Designing an antibody Fv against a Streptomyces DUF5133 domain-containing protein

A binder at this site must cover nonpolar side chains while accommodating the charged and polar groups beside them. The target, a DUF5133 domain-containing protein from Streptomyces, presents tyrosine, valine, threonine, aspartate and arginine on helices bordered by loops.

Target sequence: MITPQPQILRALLARYADARIMQFENDTAANRSVLDDIAYTLCVTTGTCGIEEALATADDFLAGQQRAARAPRLSAPDTTPVSPTLAA

Starting Fv: VH: QVQLVQSGAEVKKPGASVKVSCKAFGYTFGILLIHWVRQAPGQGLEWVGWIIPELGTTNYAQKFQGRVTMTRDTSISTAYMELSRLRSDDTAVYYCARLNKKRKALDIWGQGTMVTVSS VL: DIQMTQSPSSVSASVGDRVTIACRASESIGKNLNWYQQRPGKAPQLLIYAASNLASGVPSRFSGSGSGTDFTLTINSLQPEDFATYYCQQLNPQHATFGGGTKLEIK

Co-folded model of the target and the binder:
Amino acid sequence: MITPQPQILRALLARYADARIMQFENDTAANRSVLDDIAYTLCVTTGTCGIEEALATADDFLAGQQRAARAPRLSAPDTTPVSPTLAA
Amino acid sequence: QVQLVQSGAEVKKPGASVKVSCKAFGYTFGILLIHWVRQAPGQGLEWVGWIIPELGTTNYAQKFQGRVTMTRDTSISTAYMELSRLRSDDTAVYYCARLNKKRKALDIWGQGTMVTVSS
Amino acid sequence: DIQMTQSPSSVSASVGDRVTIACRASESIGKNLNWYQQRPGKAPQLLIYAASNLASGVPSRFSGSGSGTDFTLTINSLQPEDFATYYCQQLNPQHATFGGGTKLEIK
């Protein structure tokens, strides 16, 4: 059970965005591998099984930090996928 | 080619600590995970935890919480696992293993480090 | 935590036999199940990932199947080098759990 630090999560999201740009601009196996590595690590830190779910969970967690929310929910992911949202 | 090389066998007394190293060759430490797994003599594999080398972020199996510390030195591509307050039932071979992101599986394993805890 | 149960704990078989090893998860893990082979005195090696995919260099006599909670590893036409212990493993993003292992002895 992991409770991610907001700073680490923001850094991962920033790195993911950068890696997406790099892969778009230069489509290589190396750039794809970097992107996939960051995506997997986002899944690990958010406790999710896919990048779209990881991004949504990260956004919800960071939004909860803004509102000074009470204890976070660490339950199983939603059964319905949500659209990806990147936090800046 | 990727290889993980672990430190040599250790003999310790109960109550002591041990620190096992795992050095990566042909592989840049990055955002991926290094797992630690142990195997007591004649027994099965038991997951200890993982570390994300670039971040230092860790997660430990509940059984080891409070006694295990995983660290790394990215400048020499080396991960460490330290286990404190050793007991005789900590006698085991300790493995490090790399996660393969495509396979979501541990595809490269170190050779193992025997840690023996005896009075 | 997810529990992984392997059966049988050991099996003896002859060269050329077909052997099936079962693995059951305490809750659904989809296809997030791996198999490892461990020869005596050696580190484990990845054999099968995502329930059914062979790792690089693994002979085609090995196969995996299943999803959800029930999984099998099958060895067709058993060879002398298949003498080993086999472990299933669930790996979710935050945790890993190994089965108890199945020791395969060749007569």

Binder residues are marked VH or VL and numbered sequentially along each chain; unmarked residues are the target's. All structures are computed, and each effect comes from comparing predicted interfaces, with nothing measured. The parent sequence is the best design so far, and it carries forward unless a variant replaces it.

How should the variant with VH K101P and VH K102S rank against the starting Fv? Above it in predicted binding, so it becomes the parent sequence. In CDR-H3, VH K101 hydrogen-bonds to S33 and forms a salt bridge with D37. Proline trades these for packing against D37 and Y40, and may also stiffen the loop. VH S102 grazes D36, where lysine had no steady contact, and VL P93 gains contact with C43.

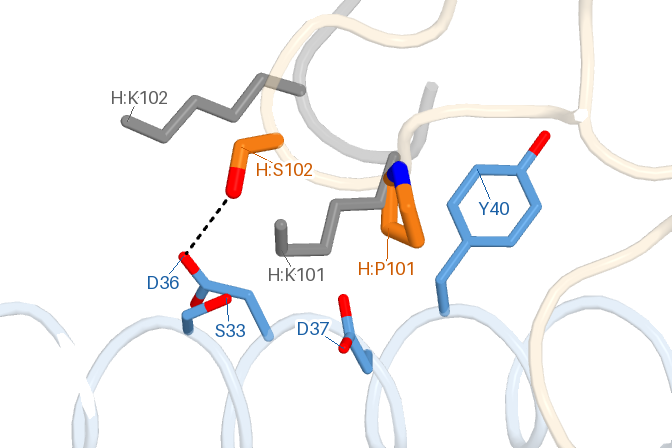
VH K101P and VH K102S near S33, D36, D37 and Y40, with old side chains gray, new ones orange and target residues blue. In every panel, a dashed line is a polar contact in that particular model; the text follows the consensus of the predictions, so the two can differ.

Does VH P101K disrupt association with the target? Yes, predicted association is severely disrupted. With lysine back in place of the proline on D37 and Y40, the Fv cannot be placed reliably. Because VH S102 stays, this variant isolates the value of the proline.

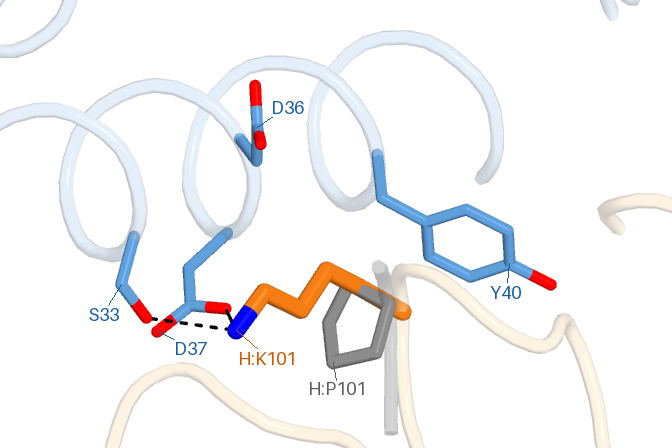
VH P101K beside S33, D36, D37 and Y40.

If VH I31F is introduced, what happens to binding? Predicted binding decreases. This CDR-H1 isoleucine rests against T41 and hydrogen-bonds to it through its backbone. A phenyl ring may be too bulky here, though the modelled complex is too uncertain to show it.

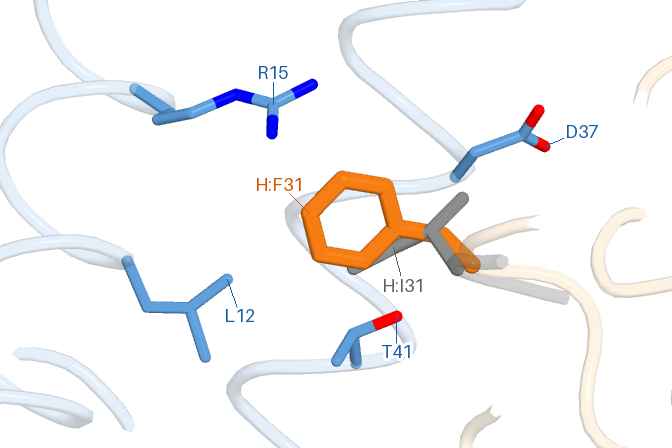
VH I31F with L12, R15, D37 and T41.

Is the variant with VH I52W and VH P101H a stronger binder? No, it is predicted to be far weaker. VH I52 in CDR-H2 lies against T41, and VH P101 against D37 and Y40. With larger aromatics at both positions, no dependable binding geometry emerges. Losing the proline could be explanation enough, so the effect of tryptophan is unresolved.

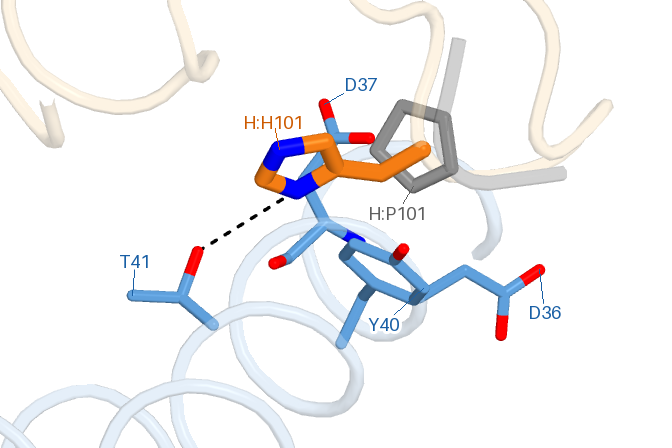
VH P101H near D36, D37, Y40 and T41.

Where does the variant with VH I31V and VH L33D rank against the parent sequence? Far below it in predicted binding. Valine shortens the side chain on T41, while aspartate replaces the CDR-H1 leucine covering V44. Burying a charge against valine is a plausible cost, but the complex is uncertain and either edit could contribute.

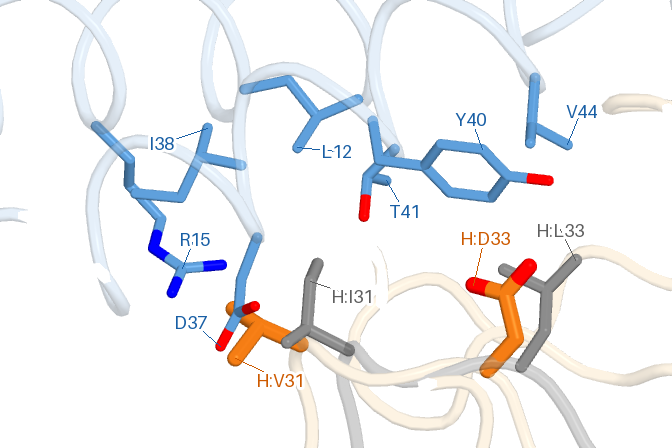
VH I31V and VH L33D with target residues including D37, Y40, T41 and V44.

Does VH L33M disrupt association? Yes, modelled association is disrupted. Methionine keeps leucine's contact with V44 and also reaches Y40, while VL P93 loses C49. The longer, more flexible chain may fit less neatly, so touching another target residue need not help.

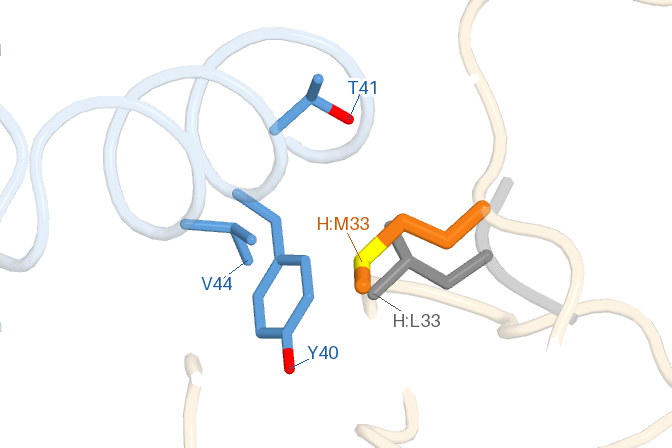
VH L33M beside Y40, T41 and V44.

What happens to binding with VH L33Y? It is predicted to fall sharply. A large ring with a hydroxyl replaces the leucine on V44, and the Fv has no clear placement. Together with methionine, this suggests that leucine's shape matters as well as its nonpolar character.

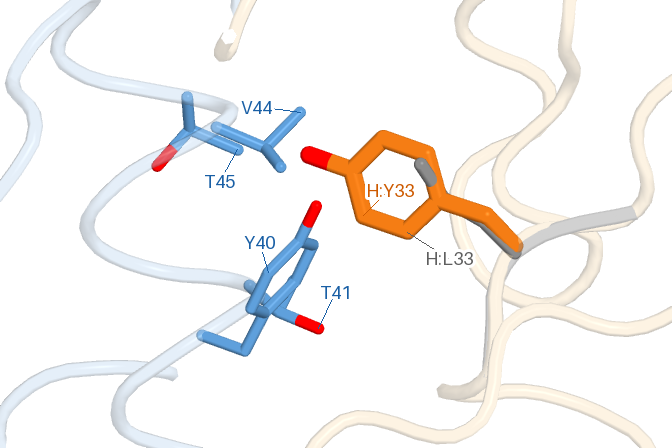
VH L33Y, overlaid on the pose of the parent sequence, with Y40, T41, V44 and T45.

Do VH F29Q and VH L32P make a stronger binder? No, it is expected to bind about as well, and the parent sequence stays. Neither residue at VH position 29 contacts the target steadily, and proline gives up leucine's contact with D37. VH I31 also leaves T41. New packing of VH I52 against V44, VH S102 against D36 and VL N92 against C49 may compensate.

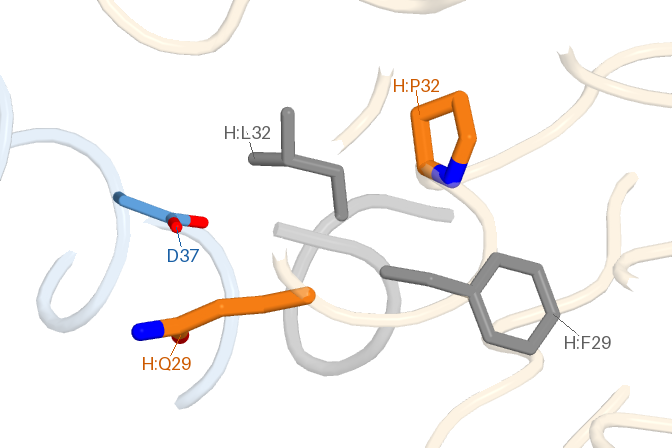
VH F29Q and VH L32P with D37.

How should the variant with VH T58E and VH S102I be ranked? About level with the parent sequence in predicted binding, and neither edit is kept. The CDR-H2 glutamate just brushes I2, where threonine had no steady contact, and isoleucine loses serine's faint touch on D36. VH K104 settles against Y40 while VL P93 loses C43. Both edited positions appear peripheral in this design.

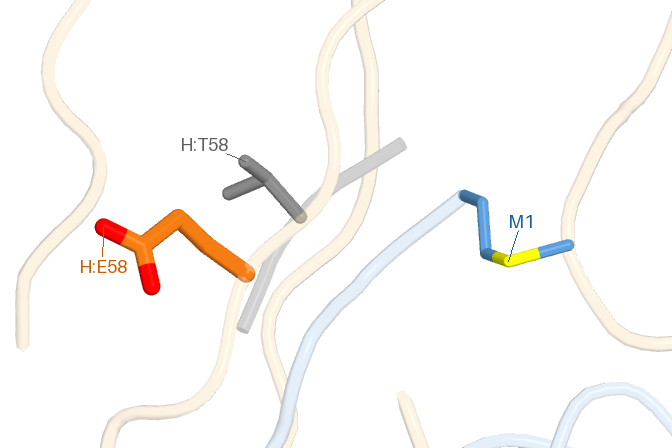
VH T58E with M1.

Do VH L55I and VH P101L disrupt association? Yes, and the computed loss is large. VH L55 in CDR-H2 meets I8, and isoleucine moves its branch point. The variant yields no trustworthy complex. The edits are not separated, but the result fits the idea that the contact with D37 and Y40 needs proline's compact ring more than just a nonpolar group.

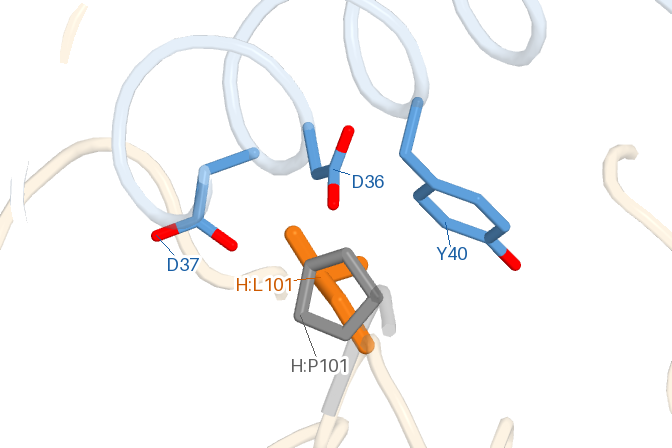
VH P101L beside D36, D37 and Y40.

If VH I52Y and VH E54D are introduced, what happens to binding? Predicted binding decreases. Tyrosine adds bulk where isoleucine meets T41, and aspartate shortens the side chain that forms a salt bridge with R15. Crowding or lost reach could be responsible, but the geometry is too uncertain to tell.

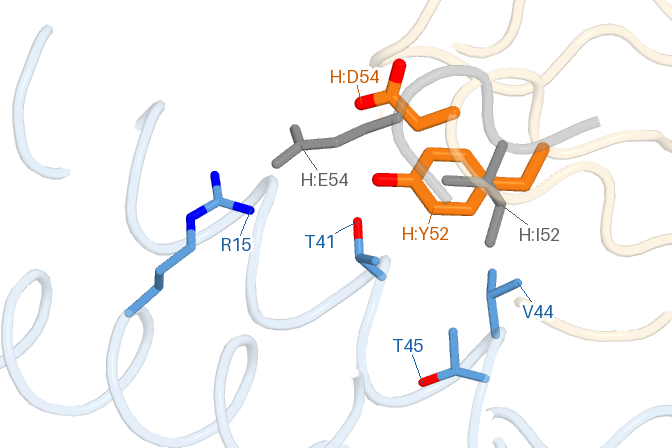
VH I52Y and VH E54D with R15, T41, V44 and T45.

Is the variant with VH L33E and VH L55Y a stronger binder? No, it is predicted to be weaker. The leucines against V44 and I8 give way to a charge and a large ring, and the Fv finds no settled position. Glutamate may suit V44 poorly, as suspected for aspartate, though tyrosine could share the cost.

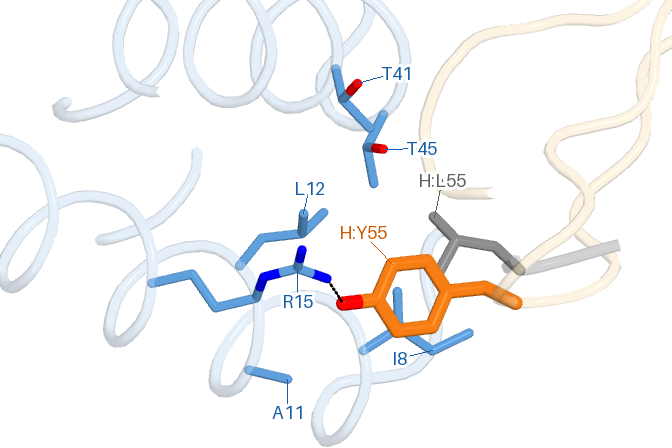
VH L55Y with target residues including I8, A11, L12 and R15.

Where does the variant with VH L99Y and VL N92D rank? Far below the parent sequence in computed binding. VH L99 in CDR-H3 sits against Y40, which VL N92 in CDR-L3 only grazes. Added bulk or charge around that ring may be poorly tolerated, but there is no reliable structure to distinguish them.

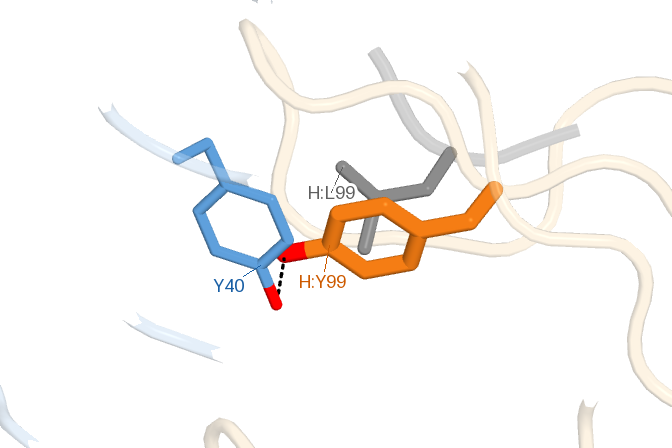
VH L99Y beside Y40.

Do VH W50I and VL Q94V disrupt association? Yes, predicted association is disrupted. Isoleucine still meets V44 and valine still meets G47, but valine's side chain cannot make glutamine's hydrogen bond to the V44 backbone. CDR-H1 also loses contacts with T41 and D37, while packing is added elsewhere against V44, C49 and Y40. The missing hydrogen bond is one plausible cause.

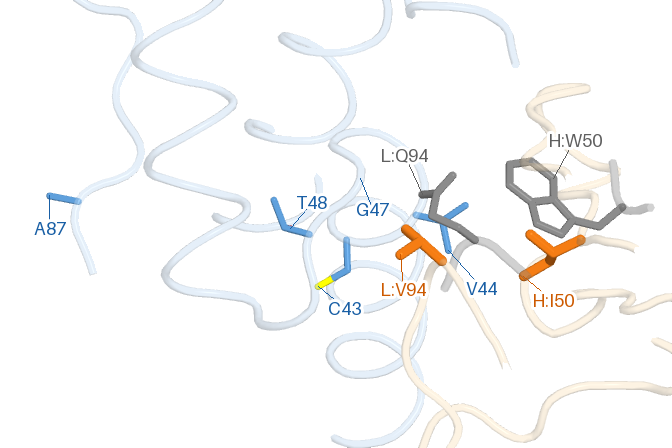
VH W50I and VL Q94V with target residues including C43, V44, G47 and T48.

What happens to binding with VH G30I and VH K104R? Predicted binding increases, and both edits enter the parent sequence. Lysine only brushes Y40, whereas arginine in this CDR-H3 position lies against it and hydrogen-bonds to the C49 backbone, roles that suit its flat guanidinium group. VH position 30 has no steady contact before or after, but could reshape CDR-H1, so the credit is unresolved. VH I31 shifts from T41 to D37, which VH L32 leaves, while VH I52 gains V44 and VH T57 gains I2.

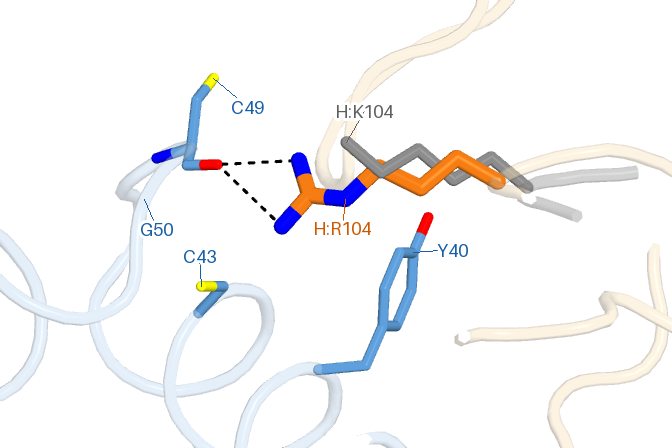
VH K104R with Y40, C43, C49 and G50.

Is the VH W50F variant a stronger binder? Yes, it is predicted to be stronger, and it becomes the parent sequence. In CDR-H2, phenylalanine keeps tryptophan's contact with V44 but gives up I2, and VL N92 gains a backbone hydrogen bond to Y40. The smaller ring may let the neighbouring loops seat better.

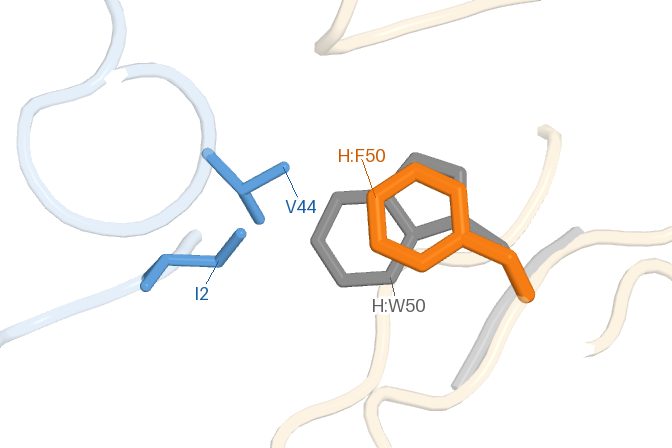
VH W50F beside I2 and V44.

How should the variant with VH F50W and VL Q94H be ranked? Far below the parent sequence in predicted binding. VL Q94 now hydrogen-bonds to the backbones of C43 and T48 and rests against G47, while the variant cannot be positioned with confidence. Restoring tryptophan at V44 undoes the previous gain, and the size of the drop suggests that histidine also substitutes poorly for glutamine's flexible amide.

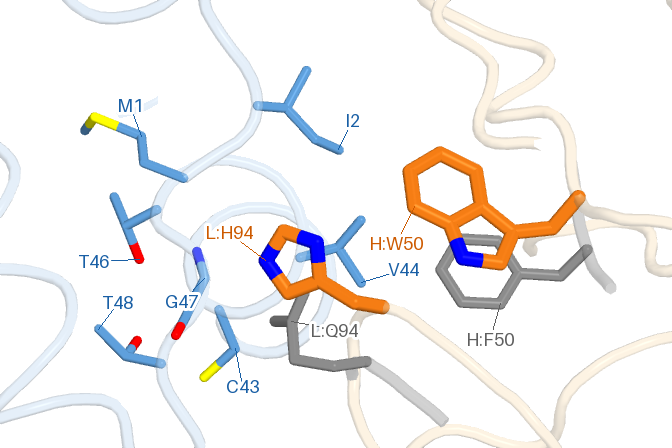
VH F50W and VL Q94H with target residues including I2, C43, V44, G47 and T48.

The best design overall carries VH G30I, VH W50F, VH K101P, VH K102S and VH K104R. Its interface is modelled with confidence, and it is predicted to bind far better than the starting Fv.

Final Fv: VH: QVQLVQSGAEVKKPGASVKVSCKAFGYTFIILLIHWVRQAPGQGLEWVGFIIPELGTTNYAQKFQGRVTMTRDTSISTAYMELSRLRSDDTAVYYCARLNPSRRALDIWGQGTMVTVSS VL: DIQMTQSPSSVSASVGDRVTIACRASESIGKNLNWYQQRPGKAPQLLIYAASNLASGVPSRFSGSGSGTDFTLTINSLQPEDFATYYCQQLNPQHATFGGGTKLEIK

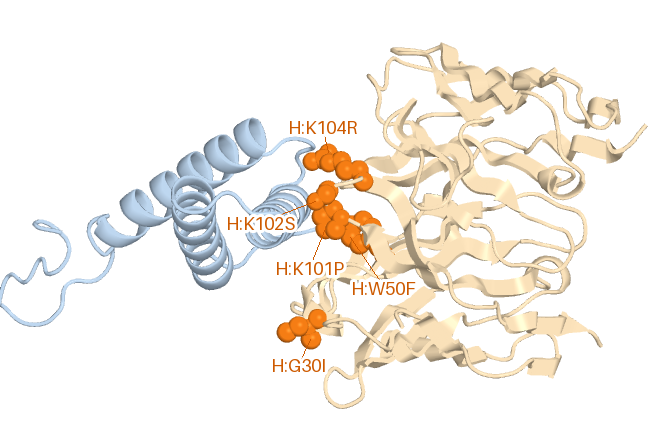
The whole final complex, with the target pale blue, the binder pale orange and side chains that differ from the start as orange spheres.

The predictions favor a binder that surrounds Y40 and V44 with well-fitted nonpolar side chains: leucine at VH 33 and VH 99, phenylalanine at VH 50, isoleucine at VH 52, and proline at VH 101 and VL 93. Single edits support VH L33, VH F50 and VH P101 most directly, and also favor isoleucine over phenylalanine at VH 31.

Around this core, the favored design reaches the target backbone with VH R104 and VL Q94, pairs VH E54 with R15 and lays VH L55 against I8, although the evidence for these comes from paired edits. VH positions 29, 32, 58 and 102 appear more tolerant. The predictions argue against replacing VH P101 or VH L33 and, less certainly, against aromatics at VH 52, VH 55 or VH 99, acidic groups at VH 33 or VL 92, and losing the amide of VL Q94.